# Editing an antibody Fv against a Mos1 transposase HTH domain-containing protein

The target was the Mos1 transposase HTH domain-containing protein of *Parelaphostrongylus tenuis*.

Target sequence: MELNREQKRLLMISEYKVGTNAADTVRRINEAWDEGTVGKTAVYDNFKEFKAGNERYRFRRRLL

Starting Fv, numbered sequentially along each chain: VH: EVQLVQSGGDLVQPGGSLRLSCAVSGFTFSFSLMTWVRQAPGRGLEWVSLIGILGNTLYADSVKGRFTISRDNSKNTLYLQMNSLRVEDTAVYYCARTYITIGTSSLFDYWGQGTLVTVSS VL: DIQMTQSPSALSASVGDRVTITCQASQDISKFLNWYQQKPGKAPKLLIYDASKLHTGVPSRFSGGGSGTDFTFTISSLQPEDIATYYCHQTFGEQSTFGQGTKVELK

The two are predicted to dock like this:
Amino acid sequence: MELNREQKRLLMISEYKVGTNAADTVRRINEAWDEGTVGKTAVYDNFKEFKAGNERYRFRRRLL
Amino acid sequence: EVQLVQSGGDLVQPGGSLRLSCAVSGFTFSFSLMTWVRQAPGRGLEWVSLIGILGNTLYADSVKGRFTISRDNSKNTLYLQMNSLRVEDTAVYYCARTYITIGTSSLFDYWGQGTLVTVSS
Amino acid sequence: DIQMTQSPSALSASVGDRVTITCQASQDISKFLNWYQQKPGKAPKLLIYDASKLHTGVPSRFSGGGSGTDFTFTISSLQPEDIATYYCHQTFGEQSTFGQGTKVELK
Repeated sequence: MELNREQKRLLMISEYKVGTNAADTVRRINEAWDEGTVGKTAVYDNFKEFKAGNERYRFRRRLL
Repeated sequence: EVQLVQSGGDLVQPGGSLRLSCAVSGFTFSFSLMTWVRQAPGRGLEWVSLIGILGNTLYADSVKGRFTISRDNSKNTLYLQMNSLRVEDTAVYYCARTYITIGTSSLFDYWGQGTLVTVSS
Repeated sequence: DIQMTQSPSALSASVGDRVTITCQASQDISKFLNWYQQKPGKAPKLLIYDASKLHTGVPSRFSGGGSGTDFTFTISSLQPEDIATYYCHQTFGEQSTFGQGTKVELK
């Protein structure tokens, strides 16, 4: 039942790729799993990184 | 061994409906994104639809409102419900697994064998 | 939609030749570019992802490069089994799109 860091990142990326905004992503992951599975700050920071990665030239290490 | 086994292709009239199935084995279906891609006879590849791990969906504009992608994780099966079919929907339809890399790229690494849908009067 | 333009549309080459195919995106897509091989009557097969990374089991004669808007796909020494149509594929946008394909034939 407990998700590791890589799995949480994959859920966030899955929602990002299908166009879900960050707020809905927090709600949808925590509804599908346990409440508190992902935090608001972590999801927003990851979405910023996903968007910034689309601008090239940068590595993102937050999930490692 | 990874397998994506497709079924449901047929000859239908314009305005008709058809449901395609893609039965999956060899990977964790419930934690995978899935995609439909089609190819009209003698033509290139066209992305049709994507379904996320949590069931959110995206559609190509050409099929939005007429096609519905869905999944049944208990049966490891992906579906494409096609309504209001048109002649231009005639194609081989492929299901594929969408794998997301650490770098957030999407790639279609496993494909079904394809099933032909023919829409004609 | 992000348009993907492949060049050339078709080419003929001899066994052992170096083959280069280019793909140009209508906007910056970073490295979100894949290459697929498709033989008649078969499903596409993934060769290259993230512009330059070989998928598992793909021979090292295949390579890819580029980022942003300009991408290349290279077969360093063409083999008979490499005769196929090749497609680039962008996954940067929500609406992923393919190039029109490049048919590679024997001379």

Nothing was measured: all structures and outcomes here were computed predictions.

## Design 1: heavy-chain G55→S / light-chain E94→D

With G55→S/E94→D, predicted affinity stayed about where it was. Heavy-chain position 55 still grazed target R28, while the shorter light-chain D94 lost marginal contact with target K17, V18 and G19. Heavy-chain N56 also lost its hydrogen bond to target R28, suggesting that these contacts mattered little. The starting design was retained.

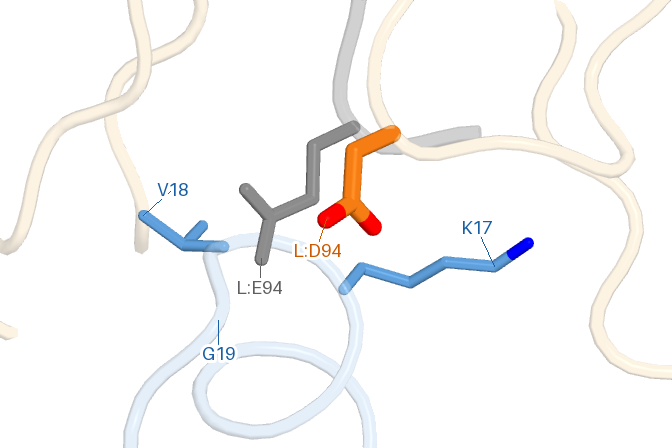
Light-chain E94→D beside target K17, V18 and G19, with the old side chain gray, the new one orange and target residues blue. In every panel, a dashed line is a polar contact in that particular model; a bond that most other predictions lack is treated as absent in the text.

## Design 2: heavy-chain I102→F / light-chain F32→K

After I102→F/F32→K, the binder was predicted to hold the target more tightly than the starting design did. In a shifted pose, heavy-chain position 102 traded a backbone hydrogen bond to target R9 for packing against target N54, which light-chain position 32 released. One aromatic ring thus replaced another there, though either edit could explain the gain. Both were carried forward.

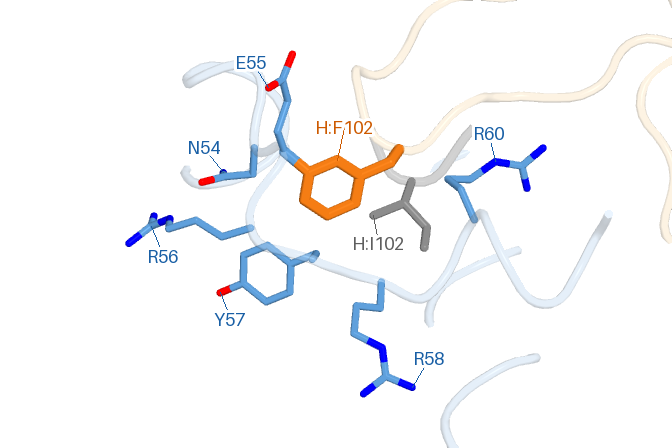
Heavy-chain I102→F near target N54 and Y57, with the old binder superimposed on the new pose.

## Design 3: heavy-chain Y99→S/I100→R

Y99→S/I100→R greatly destabilized the modelled complex. Position 99 had no stable target contact before or after, but I100 had rested against target I13 and K17, and arginine found no lasting partner. A positive charge plausibly suited neither hydrophobic I13 nor positive K17. The binder moved, and K17 exchanged its backbone hydrogen bonds with heavy-chain T104 and light-chain T91 for one with heavy-chain S105. Neither edit was kept.

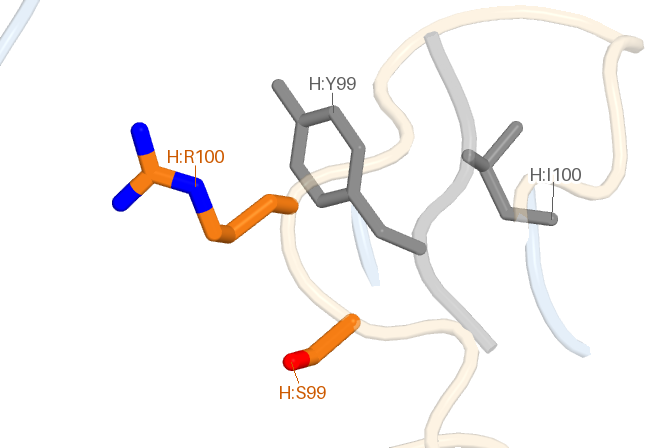
Heavy-chain Y99→S/I100→R, with the old binder superimposed on the new pose.

## Design 4: heavy-chain F31→H/I53→E/Y99→W

Introducing F31→H/I53→E/Y99→W sharply decreased predicted affinity. F31 had nestled among target L3, Q7, L10, L11 and W33, and histidine held none of them steadily. I53 had covered target L10, L11 and S14, with a backbone hydrogen bond to S14, whereas glutamate retained only L11. Position 99 remained unengaged. Polar side chains probably matched this greasy patch poorly, and the edits were dropped.

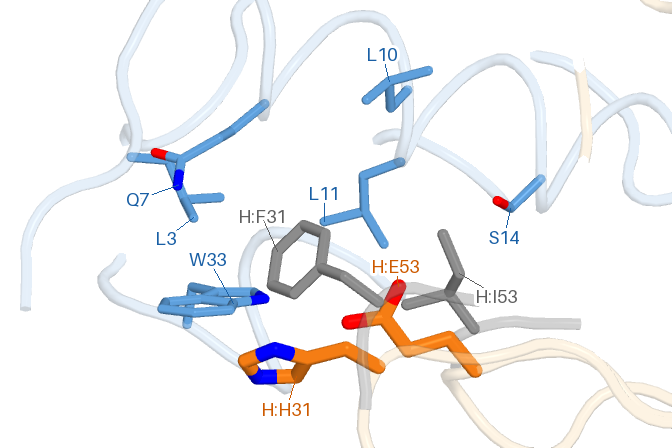
Heavy-chain F31→H/I53→E with target L3, Q7, L10, L11, S14 and W33.

## Design 5: heavy-chain G55→N/N56→K/F102→Y

With G55→N/N56→K/F102→Y, predicted affinity rose. K56 stayed against target V18 but gave up asparagine's hydrogen bonds to target T20 and R28. Position 55 no longer brushed R28, and Y102 left target N54 to skim R9. These thinner contacts did not explain the gain. This became the best design so far, with all three edits carried forward.

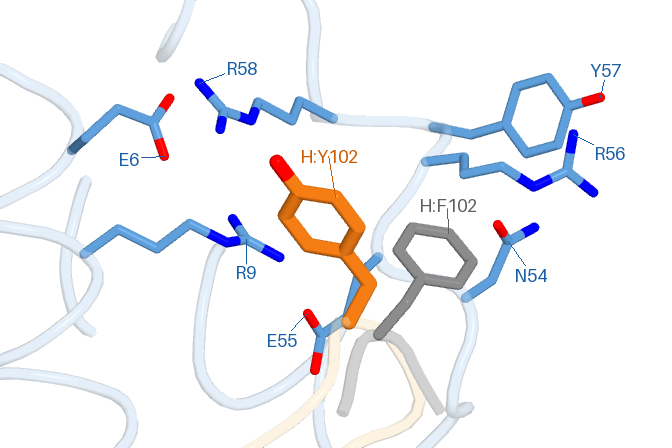
Heavy-chain F102→Y near target E6, R9 and N54.

## Design 6: heavy-chain K56→Q/I100→P/Y102→V

After K56→Q/I100→P/Y102→V, the modelled grip was far looser than in the best design so far. The binder repositioned: residue 56 left target V18 for faint contact with L10 and L64, residue 100 moved from target I13 and K17 to Q7, and V102 grazed target E2. Proline restricts the backbone and may have reshaped CDR-H3. The edits were discarded.

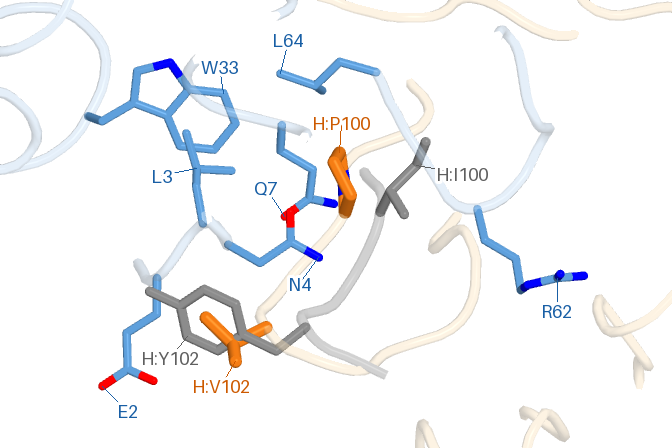
Heavy-chain I100→P/Y102→V near target E2 and Q7, with the old binder superimposed on the new pose.

## Design 7: heavy-chain L33→S/G52→P

L33→S/G52→P strongly destabilized the predicted complex. The small serine scarcely reached target S14, where leucine had fitted. P52 pressed against target V18 and, in the altered pose, heavy-chain L50 lost that residue. New contact between heavy-chain I100 and target S14 apparently did not compensate, and neither edit was kept.

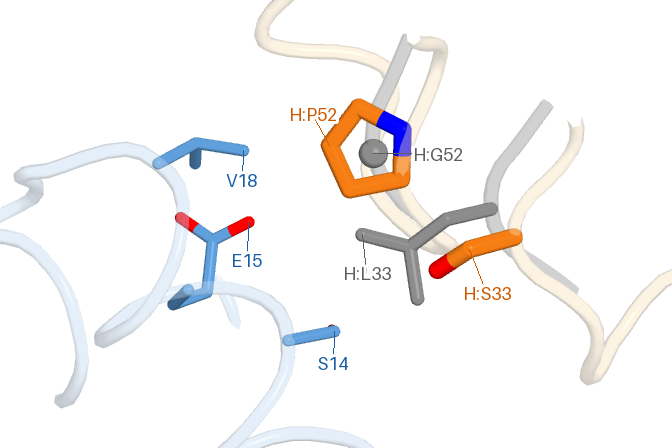
Heavy-chain L33→S/G52→P with target S14, E15 and V18.

## Design 8: heavy-chain L33→Y/L54→S

Introducing L33→Y/L54→S greatly decreased computed affinity. L33 had met target S14, while L54 had lain against target L11, E15, R28 and I29, with a backbone hydrogen bond to R28. The variant could not be placed reliably, so crowding by tyrosine and a gap left by serine were only conjectures. It was set aside.

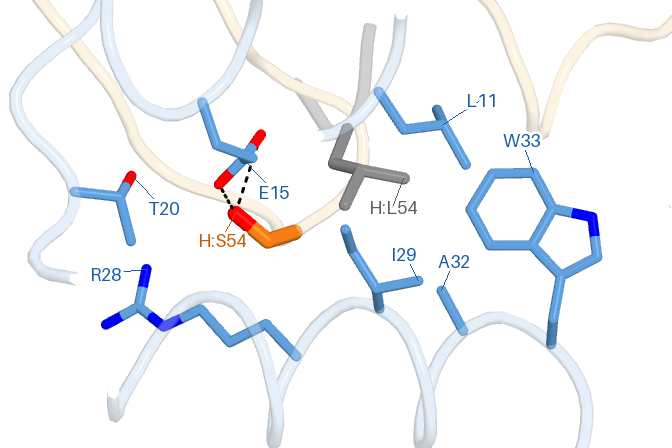
Heavy-chain L54→S with target L11, E15, R28 and I29.

## Design 9: heavy-chain I53→Q/K56→H

With I53→Q/K56→H, predicted affinity fell steeply. Q53 hydrogen-bonded to target S14 but lost L10, and H56 gained hydrogen bonds to target T20 and the V18 backbone. As the pose changed, heavy-chain F31, L50 and T104 parted from target L11, V18 and F50, respectively. The new bonds seemed a poor exchange for hydrophobic packing, and the edits were dropped.

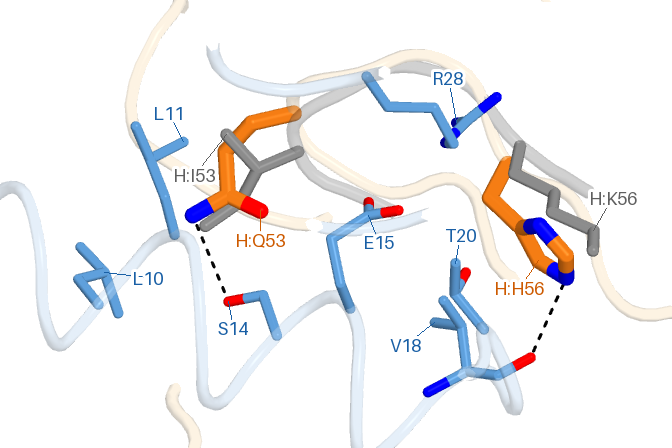
Heavy-chain I53→Q/K56→H with target L10, L11, S14, V18 and T20.

## Design 10: heavy-chain L50→E/L54→K/Y102→N

After L50→E/L54→K/Y102→N, the binder was expected to hold on much more loosely than the best design so far. No trustworthy pose emerged. L50 had covered target V18, and L54 had reached target L11 and I29, so placing charges against these nonpolar residues was a likelier cause than disturbing Y102's glancing contact with target R9. Nothing was carried forward.

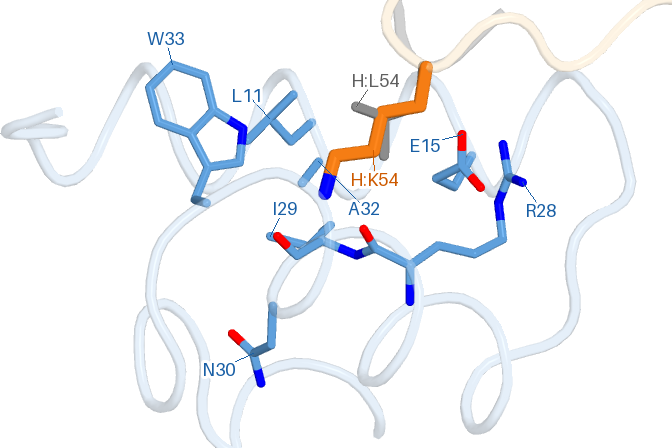
Heavy-chain L54→K near target L11, E15, R28 and I29, with the variant superimposed on the earlier pose.

## Design 11: heavy-chain L33→F/L50→I/Y102→D

L33→F/L50→I/Y102→D severely destabilized the modelled complex. F33 reached target K17 as well as S14, and D102 still skimmed target R9, but I50 hardly met target V18. Isoleucine branches nearer the backbone than leucine and may have fitted less well. Light-chain S67 and F92 gained target Y57 and N54, respectively, so the contacts left the size of the loss unexplained. The edits were discarded.

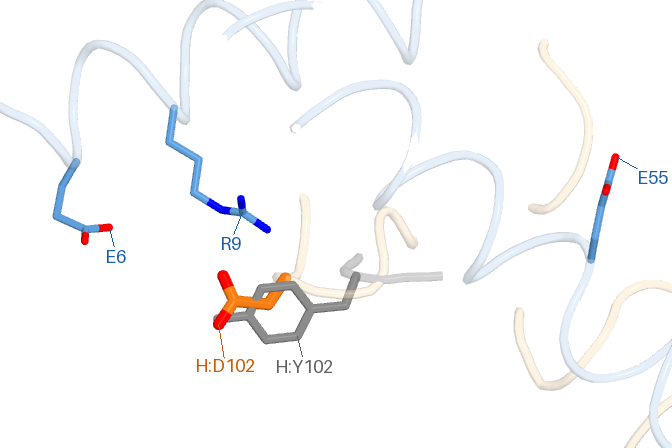
Heavy-chain Y102→D with target E6, R9 and E55.

## Design 12: heavy-chain L33→F/I53→M

Introducing L33→F/I53→M sharply decreased predicted affinity. F33 spread from target S14 onto V18, which heavy-chain L50 lost. M53 gave up target L10 and the backbone hydrogen bond to S14. Both replacements were hydrophobic, suggesting that shape mattered too. Neither was kept.

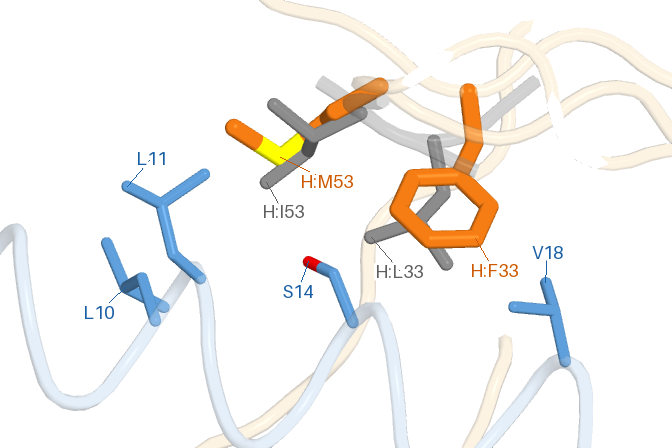
Heavy-chain L33→F/I53→M with target L10, L11, S14 and V18.

## Design 13: heavy-chain I100→P/T101→L/Y102→L

With I100→P/T101→L/Y102→L, computed affinity fell. The binder resettled with P100 against target L10 and I13 but off K17, which gained a hydrogen bond with heavy-chain S106. Position 101 still brushed target I13, and L102 took over target F50 from heavy-chain T104. These substitute contacts may explain why the loss was milder than in Design 6, which shared P100. The edits were dropped.

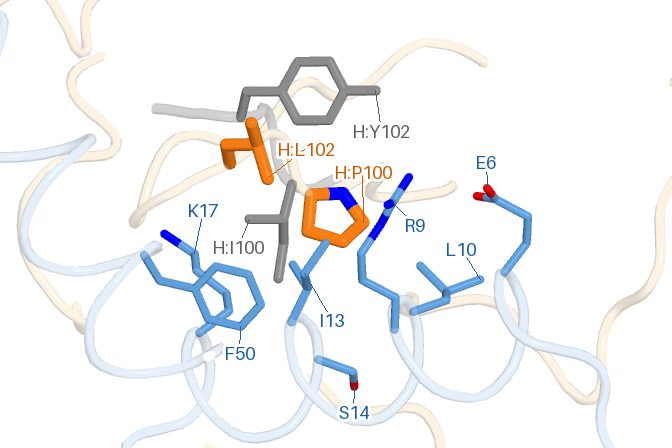
Heavy-chain I100→P/Y102→L with target L10, I13, K17 and F50.

## Design 14: heavy-chain K56→H/I100→L/Y102→H

After K56→H/I100→L/Y102→H, the predicted hold was far weaker than in the best design so far. H56 kept target V18, L100 added target L10 and S14, and H102 lightly met target E6, R9 and I13. However, the binder shifted and heavy-chain L50 lost V18, possibly outweighing the broader contact at position 100. The variant was set aside.

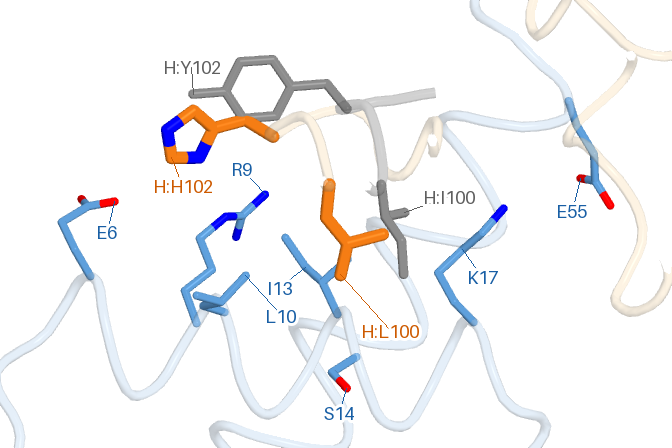
Heavy-chain I100→L/Y102→H with target R9, L10, I13, S14 and K17.

## Design 15: heavy-chain L58→F/Y102→I/T104→S

L58→F/Y102→I/T104→S greatly destabilized the predicted complex. F58 remained against target V18, and I102 regained the backbone hydrogen bond to target R9. S104 kept target I13 and the backbone bond to K17 but lost F50. Threonine's methyl group may therefore have mattered, although its effect was not isolated. These edits were not kept.

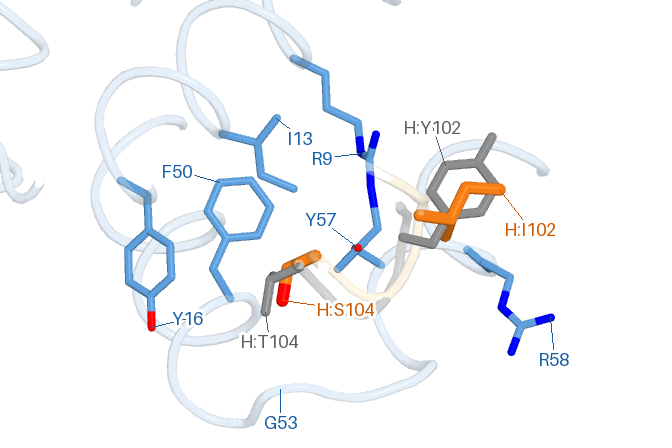
Heavy-chain Y102→I/T104→S with target R9, I13 and F50.

## What the predictions favored

Design 5 was best overall, combining heavy-chain G55→N/N56→K/I102→Y with light-chain F32→K. It was predicted to bind better than the start, with moderate confidence in its interface.

Final sequence: VH: EVQLVQSGGDLVQPGGSLRLSCAVSGFTFSFSLMTWVRQAPGRGLEWVSLIGILNKTLYADSVKGRFTISRDNSKNTLYLQMNSLRVEDTAVYYCARTYITYGTSSLFDYWGQGTLVTVSS VL: DIQMTQSPSALSASVGDRVTITCQASQDISKKLNWYQQKPGKAPKLLIYDASKLHTGVPSRFSGGGSGTDFTFTISSLQPEDIATYYCHQTFGEQSTFGQGTKVELK

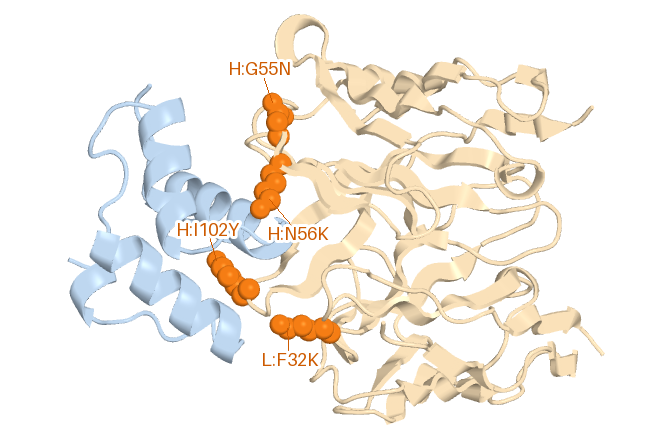
The final complex, with the target pale blue, the binder pale orange and side chains that differ from the start as orange spheres.

The predictions favored closely fitted hydrophobic heavy-chain residues along the target's helical surface. Aromatic F31 and branched I53 and L54 covered the patch around target L11, L33 met target S14, L50 and L58 flanked target V18, and I100 lay against target I13 and K17. Heavy-chain T104 reached target F50 and, like light-chain T91, made a backbone hydrogen bond to target K17. An F or Y at heavy-chain 102 accompanied both gains.

Because edits always came in groups, individual preferences remained inferences. The predictions argued against polar or charged replacements in the hydrophobic patch, resizing heavy-chain L33, prolines in the contacting loops, and trading packing for hydrogen bonds. Every design that visibly separated heavy-chain L50 from target V18 was predicted to be much worse.